The target is a DUF5606 domain-containing protein from Bacteroidota.

Target sequence: MSLDKILSIAGKPGLFRLITQARAGFVAESLLDGKRITVGLRNNVSVLSEIAIYTLDEELPLREVFLKIQVKEKGGKTAISHKSDKLKLEEYFFEVLPNYDEDRVYSSDIKKVVQWYNILHDNGIIDFSENGEEEGSEE

Starting nanobody, numbered sequentially along the chain: QLQLVESGGGLVQAGGSMRLSCAASGTITRYQLGWHRQAPGKQRELVAKIQGTIPLYDDSVKGRFTISRDNTKNTVYLQMNSLKVEDTAVYYCAAVRPFGAPPSYWGQGTQVTVSS

Computed backbone of the complex, before any changes:
């Protein structure tokens, strides 16, 4: 399962898997509880493969950040909880991505990254290799 | 700072077609892109957006409008077919970034007028 099919929906907890495209939008299934919803124009949706994290150099795709977490955690869940305080989240993220742009990456963003990694892990979505992406990145 | 400039608006007869373009001053690859419109005396409304490769449309334009993006030209398009008088509005391009700051940018708008 590539990150092209994994969604974050504002105001709704967790992550969703794209199931099928429908006339009114598309159907998504919660990775937390398996319930299905119809996603339409009024929903604020982010496709995880389109997300990148600001660094002091180049933006880094979220997929690569997940890969770094996976290496750090030796394929396990994160050592900290997304519910950890701001300082712990920032210290953890600095260990994962030492050159992240602290002025543009908020602690609330770090919280989402940690939470999403663990949700994906719990759902067996653990292949963060480049083969999981569509294309058009590099030549 | 990303700047957006809409073009392609104008006067068109009902039943006609028109293509709007939105040129960005920089890369749009990581942005969620959308078109909004504001008719006289009404609130601005989202008409279409593209999430990755997935387009989404308001029911009033579905089947008639097509949103697309060309990341190599940093441009997003709105193809409008079977135009109706009700489509008359100023059309605005928007780019939204889900992480980091700033979260969104807007164009100045382009007028679309559909005459009967």
């Amino acid at each position: 399962m590539s990150l092209d099919k994994i969604l974050s929906i504002a105001g709704k907890p967790g992550l969703f898997r794209l199931i099928t495209q429908a006339r009114a939008g598309f159907v998504a299934e919660s990775l937390l509880d398996g319930k299905r919803i119809t996603v339409g124009l009024r929903n604020n949706v982010s496709v995880l493969s389109e997300i990148a994290i600001y660094t002091l150099d180049e933006e880094l795709p979220l997929r690569e950040v997940f890969l770094k977490i996976q290496v750090k955690e030796k394929g396990g869940k994160t050592a900290i909880s997304h519910k950890s305080d701001k300082l712990k989240l920032e210290e953890y993220f600095f260990e994962v991505l030492p050159n992240y742009d602290e002025d543009r990456v908020y602690s609330s963003d770090i919280k989402k990254v940690v939470q999403w990694y663990n949700i994906l892990h719990d759902n067996g979505i653990i292949d963060f290799s480049e083969n999981g992406e569509e294309e058009g990145s590099e030549e | 700072q990303l700047q957006l400039v809409e073009s392609g608006g104008g006067l068109v007869q009902a039943g006609g077609s028109m293509r709007l373009s939105c040129a960005a001053s920089g890369t749009i690859t990581r942005y969620q892109l959308g078109w909004h419109r504001q008719a006289p005396g009404k609130q601005r409304e989202l008409v279409a957006k593209i999430q990755g490769t997935i387009p989404l449309y308001d029911d009033s334009v579905k089947g008639r409008f097509t949103i697309s993006r060309d990341n190599t030209k940093n441009t997003v398009y709105l193809q409008m077919n079977s135009l109706k008088v009700e489509d008359t509005a100023v059309y605005y391009c928007a780019a939204v970034r889900p992480f980091g700051a700033p979260p969104s940018y807007w164009g100045q708008g382009t007028q679309v007028t559909v005459s009967s």

Every structure and outcome here reflects a computed view of the interface, not a laboratory measurement.

## Variant 1: F99R

What is your call on F99R: keep, cut, or indifferent? Cut; predicted binding worsens. The binder's F99, in CDR3, nestles among target residues I51, I53, D109, K112 and W116. With arginine there, the complex cannot be placed reliably. A charged side chain probably suits this largely hydrophobic pocket poorly, despite the nearby aspartate.

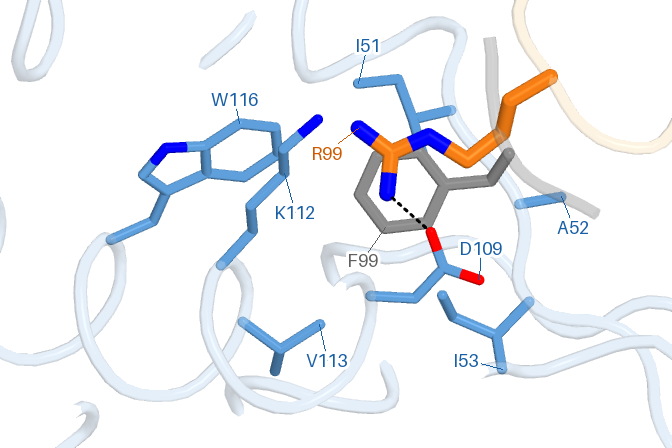
F99R near target I51, I53, D109 and W116, with the old side chain gray, the new one orange and target residues blue. Dashes in these pictures mark polar contacts in a single prediction; the text follows the consensus of the predictions, so the two can differ.

## Variant 2: F99L+G100K

Does F99L+G100K hold the target more firmly than the starting design does? No, it is predicted to hold less firmly. The binder's G100 originally lies at the fringe of target Y54, R104 and D109, next to the F99 pocket. The variant yields no dependable binding arrangement, so its contacts cannot show which mutation is responsible.

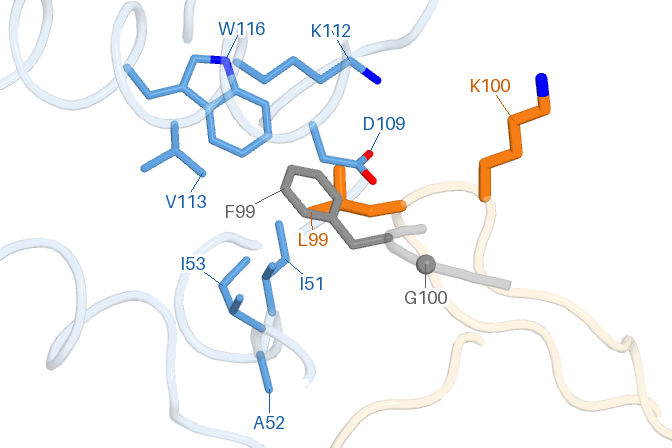
F99L+G100K near target I51, I53, D109 and W116.

## Variant 3: F99L+A101T

Does F99L+A101T disrupt association with the target? No, predicted association is about the same, and the starting design stays. The binder's L99 still meets target I51 and W116 but loses I53, D109 and K112. Where the binder's A101 only grazed the surface, T101 forms a backbone-to-backbone hydrogen bond with target R104 and rests against Y106. These gains may offset a less well filled pocket.

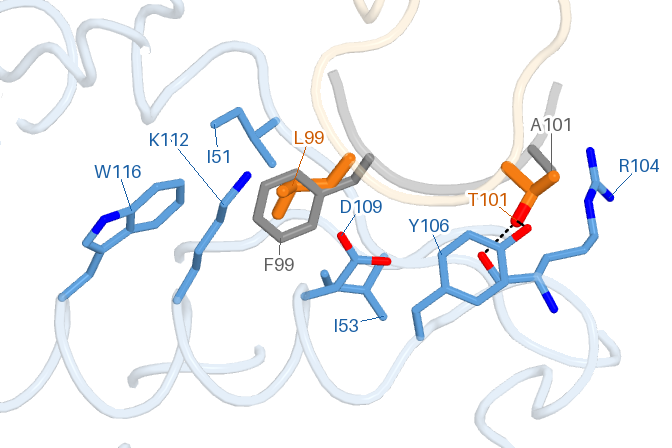
F99L+A101T near target I51, R104, Y106 and W116.

## Variant 4: R30Y

Does R30Y make this nanobody a better binder? Yes, it is predicted to be far better, and becomes the best design so far. In CDR1, R30 touches only target A52, whereas Y30 lies across E50, A52, E59 and P61. The broad ring probably covers this patch better than a flexible arginine, even with acidic residues around. Elsewhere, binder R69 gains a salt bridge with target E50, binder I54 reaches target L18, and the backbone of binder G100 hydrogen-bonds to target D109.

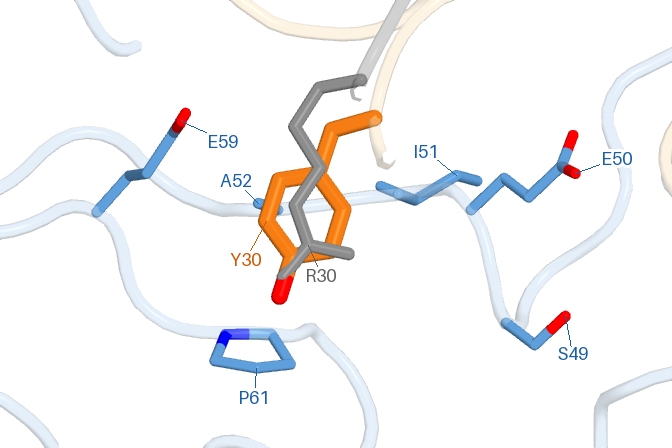
R30Y near target E50, A52, E59 and P61.

## Variant 5: Q51A+I54W

Is Q51A+I54W predicted to improve on the best design so far? Yes, it is an improvement, and both CDR2 mutations are carried forward. Shortening binder Q51 gives up a hydrogen bond to the backbone of target V45 and leaves only faint contact. Binder W54 keeps the isoleucine's contacts with target L18 and F26 and extends to T20 and Q21. Wider coverage of these strands may explain the gain, but neither mutation is tested alone.

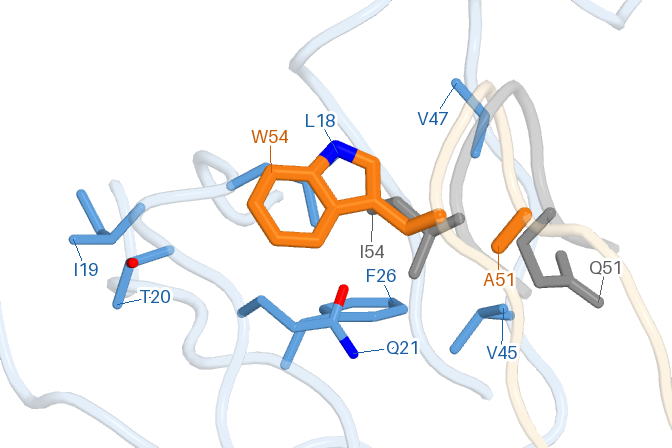
Q51A+I54W near target L18, T20, Q21, F26 and V45.

## Variant 6: Q32R

Keep, cut, or indifferent: where does Q32R fall? Cut; modelled binding worsens. The binder's Q32, in CDR1, hydrogen-bonds to the backbone of target V45. Arginine retains that bond and adds one to target N44, so the contacts do not explain the decline. Its extra length and charge may be hard to accommodate.

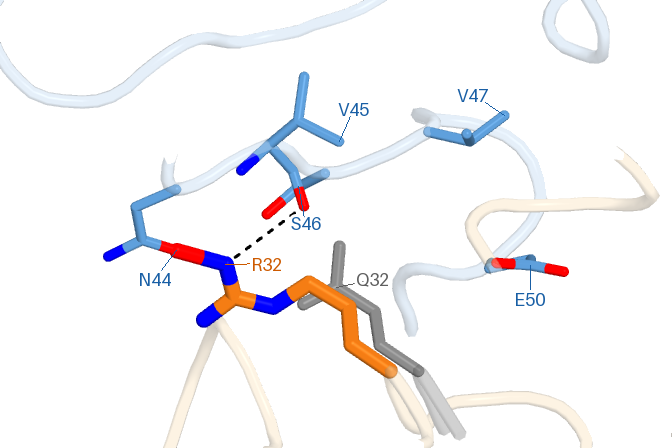
Q32R near target N44, V45 and S46.

## Variant 7: P103A

Does P103A leave the target more firmly bound than the best design so far does? Yes, more firmly in the prediction, so it is carried forward. The binder's P103, in CDR3, has no consistent contact, and alanine only brushes target Y54. Nearby, however, binder A101 gains a backbone hydrogen bond to target Y54 and settles against R104. Removing the rigid proline may let the loop fit more closely.

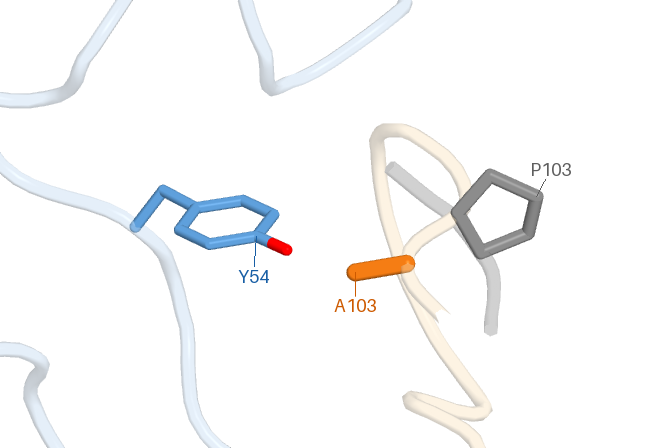
P103A near target Y54.

## Variant 8: L56Y

Does L56Y disrupt the binder's association with the target? Yes, predicted association is severely disrupted. In CDR2, L56 sits against target G25, F26, G40 and L41. Tyrosine keeps most of this patch, trading G25 for V39. That small shift hardly explains so large a loss; the ring's bulk or its polar hydroxyl could be the cause.

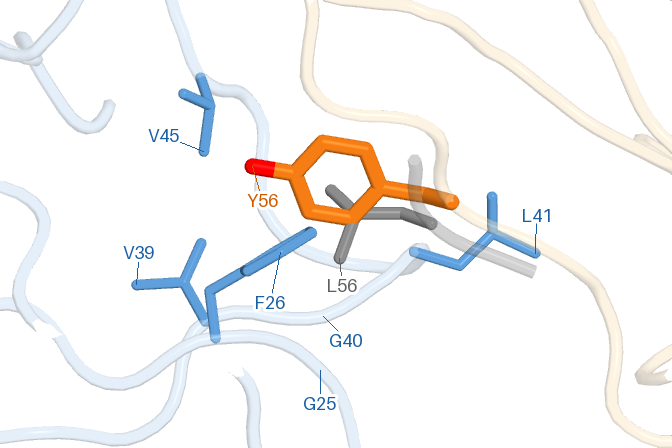
L56Y near target G25, F26, V39, G40 and L41.

## Variant 9: G52N+F99G

Does G52N+F99G make a better binder? No, a far worse one by prediction. In CDR2, N52 keeps the backbone hydrogen bond to target E50 and adds contact with V47, while binder W54 picks up target D4, K5 and V47. But G99 leaves the phenylalanine's pocket essentially empty, and binder A101 loses its hydrogen bonds to target Y54 and R104. The vacant pocket is a plausible cause, though N52 may contribute.

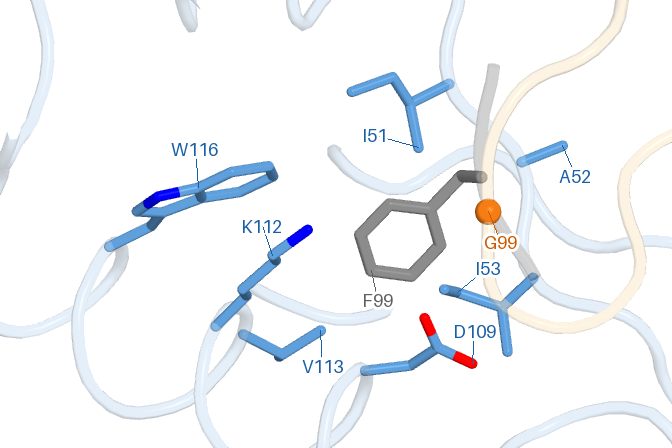
F99G near target I51, I53, V113 and W116.

## Variant 10: P55A+L56Y

Is P55A+L56Y expected to improve on the best design so far? No, it is a large step backward. Binder P55 only skims target Q21 and F26, and alanine skims just Q21. Binder Y56 again exchanges target G25 for V39. Since L56Y alone also fares far worse, it is probably enough to account for this result.

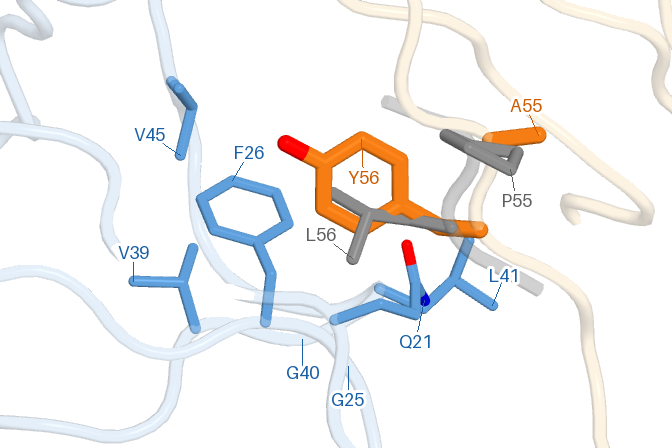
P55A+L56Y near target Q21, F26, V39 and L41.

## Variant 11: Y31N+P98L

What is your call on Y31N+P98L: keep, cut, or indifferent? Indifferent; predicted binding is flat, and the pair is not adopted. Binder position 31, in CDR1, only grazes target E50 with either side chain. In CDR3, L98 loses the proline's light contact with target S46, E50 and I51. A hydrogen bond that binder Q32 now makes to target S46 also disappears. Both mutated positions appear peripheral.

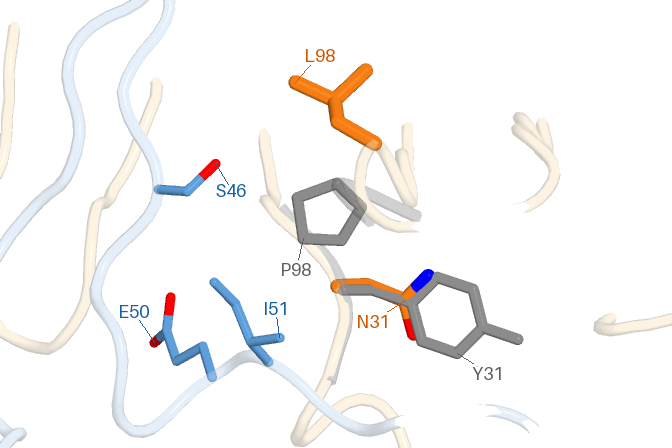
Y31N+P98L near target S46, E50 and I51.

## Variant 12: L56F

Is the target held more firmly with L56F? No, about as firmly in the prediction, so leucine stays. Binder F56 gives up target G25 and meets F26, V39, G40 and L41, just as tyrosine does. The two rings differ only by a hydroxyl, which suggests that this patch tolerates the bulk but not the added polar group.

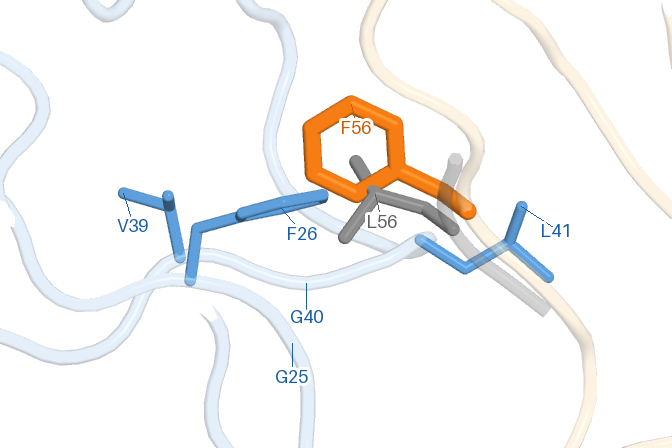
L56F near target F26, V39, G40 and L41.

## Variant 13: Y30W

Does Y30W disrupt association with the target? No, modelled association is essentially unaffected, and tyrosine is retained. Binder W30 covers target E50, I51, A52 and P61, as Y30 does in the best design so far, but loses E59. Either aromatic ring seems able to serve this surface.

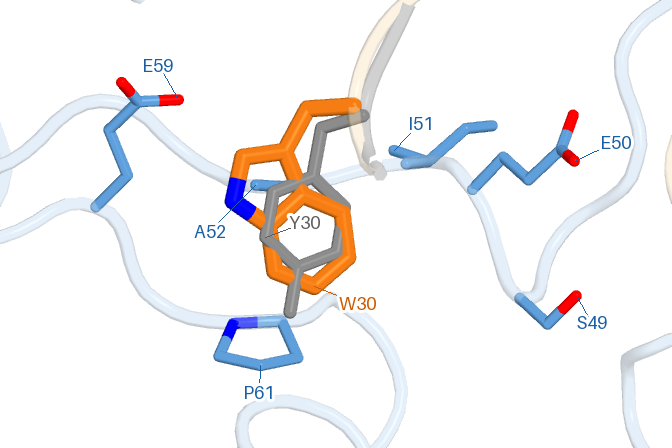
Y30W near target E50, I51, A52, E59 and P61.

## Variant 14: F99S+A101V

Is the nanobody a better binder with F99S+A101V? No, it is predicted to be a worse one. Binder S99 merely brushes target I51 and A52 instead of filling the pocket. Binder V101 still leans on target R104 but lacks the alanine's backbone hydrogen bonds to Y54 and R104. The bond from binder Q32 to target S46 goes too. Either mutation could contribute.

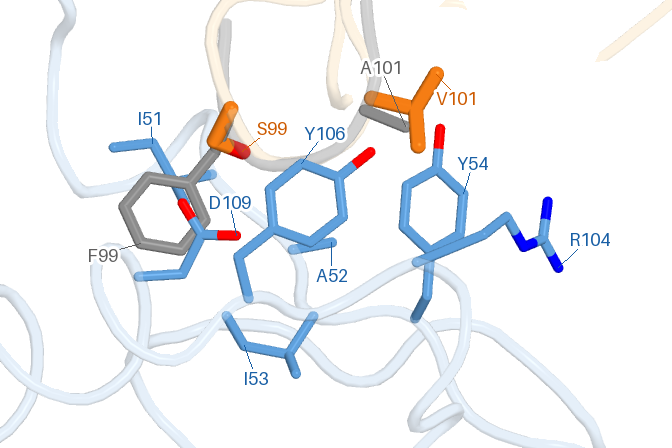
F99S+A101V near target I51, A52, Y54 and R104.

## Variant 15: L56P+P98L

Is L56P+P98L predicted to be an improvement on the best design so far? No, a step backward. Binder P56 keeps target G40 and L41 but loses G25 and F26. Binder L98 now meets target S46, while binder Q32 loses its bond to that serine. P98L is tolerated alongside Y31N, so suspicion falls on the shorter, stiffer proline at 56, though this variant does not isolate it.

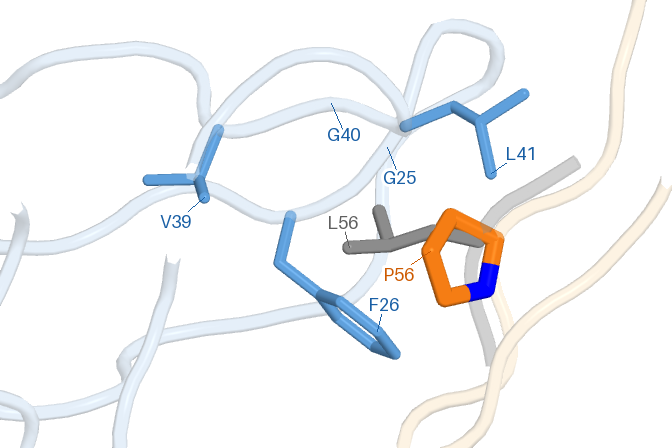
L56P near target G25, F26, G40 and L41.

## Variant 16: G52P

Keep, cut, or indifferent for G52P? Cut; predicted binding worsens sharply. The backbone of binder G52 hydrogen-bonds to target E50. Proline gains contact with target V47 but loses that bond, and binder Q32 loses its bond to target S46. Proline has no backbone NH to donate and restricts the loop's shape, and either feature could explain the cost.

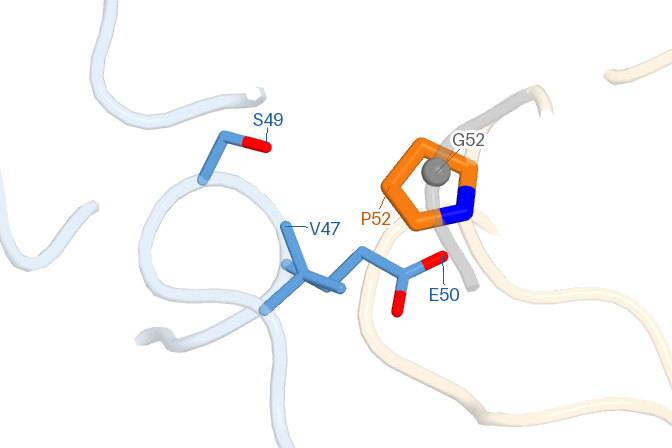
G52P near target V47, S49 and E50.

## Variant 17: G100W

Does G100W grip the target more firmly than the best design so far does? No, the computed grip is weaker. Binder G100 has only glancing contacts, whereas W100 reaches target I51, I53, L62, D109, V113 and W116 and hydrogen-bonds to D109. Binder A101 also gains contact with target Y54. Meanwhile, binder F99 loses target I53, D109 and V113 and picks up S46. The two rings appear to compete for one pocket.

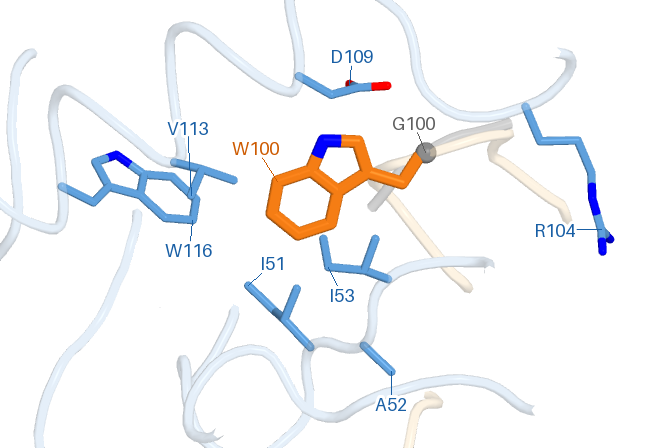
G100W near target I51, I53, D109, V113 and W116.

## Variant 18: R97N+F99K

Does R97N+F99K disrupt the binder's association with the target? Yes, predicted association is badly disrupted. In CDR3, R97 forms a salt bridge with target E59, hydrogen-bonds to the A52 backbone and lies against Y54; asparagine offers only a hydrogen bond to Y54. Binder K99 bonds to the target's A52 backbone and touches I53 and Y54, but abandons most of the pocket. Binder A101 loses its hydrogen bonds, and binder Q32 its bond to target S46. The cost cannot be divided between the mutations.

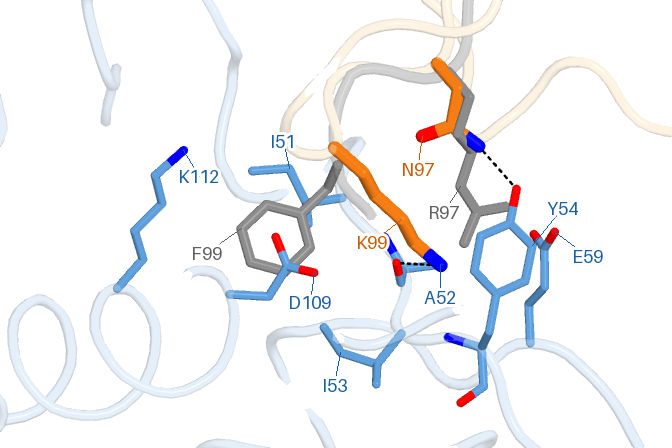
R97N+F99K near target A52, I53, Y54 and E59.

## The best design and what the target favors

The best design overall is R30Y+Q51A+I54W+P103A, reached in variant 7. It is predicted to bind far better than the start, with a confidently modelled interface.

Final sequence: QLQLVESGGGLVQAGGSMRLSCAASGTITYYQLGWHRQAPGKQRELVAKIAGTWPLYDDSVKGRFTISRDNTKNTVYLQMNSLKVEDTAVYYCAAVRPFGAPASYWGQGTQVTVSS

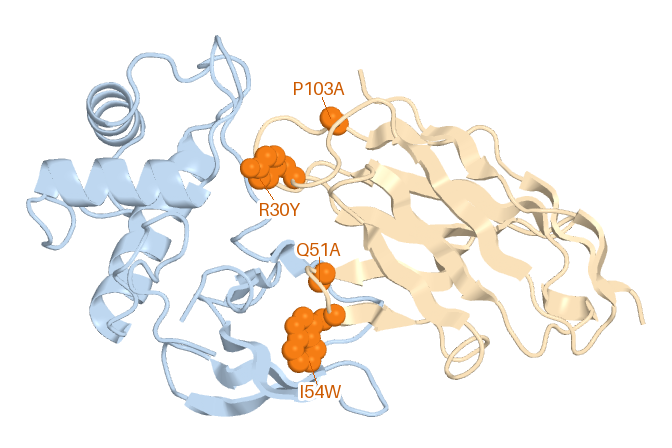
The whole final complex, with the target pale blue, the binder pale orange and the side chains that differ from the start as orange spheres.

The predictions favor large hydrophobic or aromatic side chains at the binder's main contact sites. F99 fills the pocket around target I51, I53, V113 and W116; leucine holds level there when paired with A101T. Position 30 favors tyrosine or tryptophan over target E50, A52 and P61. W54, introduced together with A51, covers target L18, T20, Q21 and F26. Position 56 favors leucine or phenylalanine against target F26, G40 and L41.

Around these sites, the favored design keeps its polar contacts: binder Q32 with target V45 and S46, the binder's G52 backbone and R69 with target E50, and binder R97 with target A52 and E59. Alanine is preferred to proline at binder position 103, apparently helping CDR3 settle against target Y54 and R104.

The predictions argue against arginine at binder position 32, proline at 52, tyrosine at 56 and tryptophan at 100. Proline at 56 is also suspect, and every variant with a charged or very small residue at 99 fares worse. Added contacts alone do not ensure better predicted binding, especially when they displace a side chain that already fits.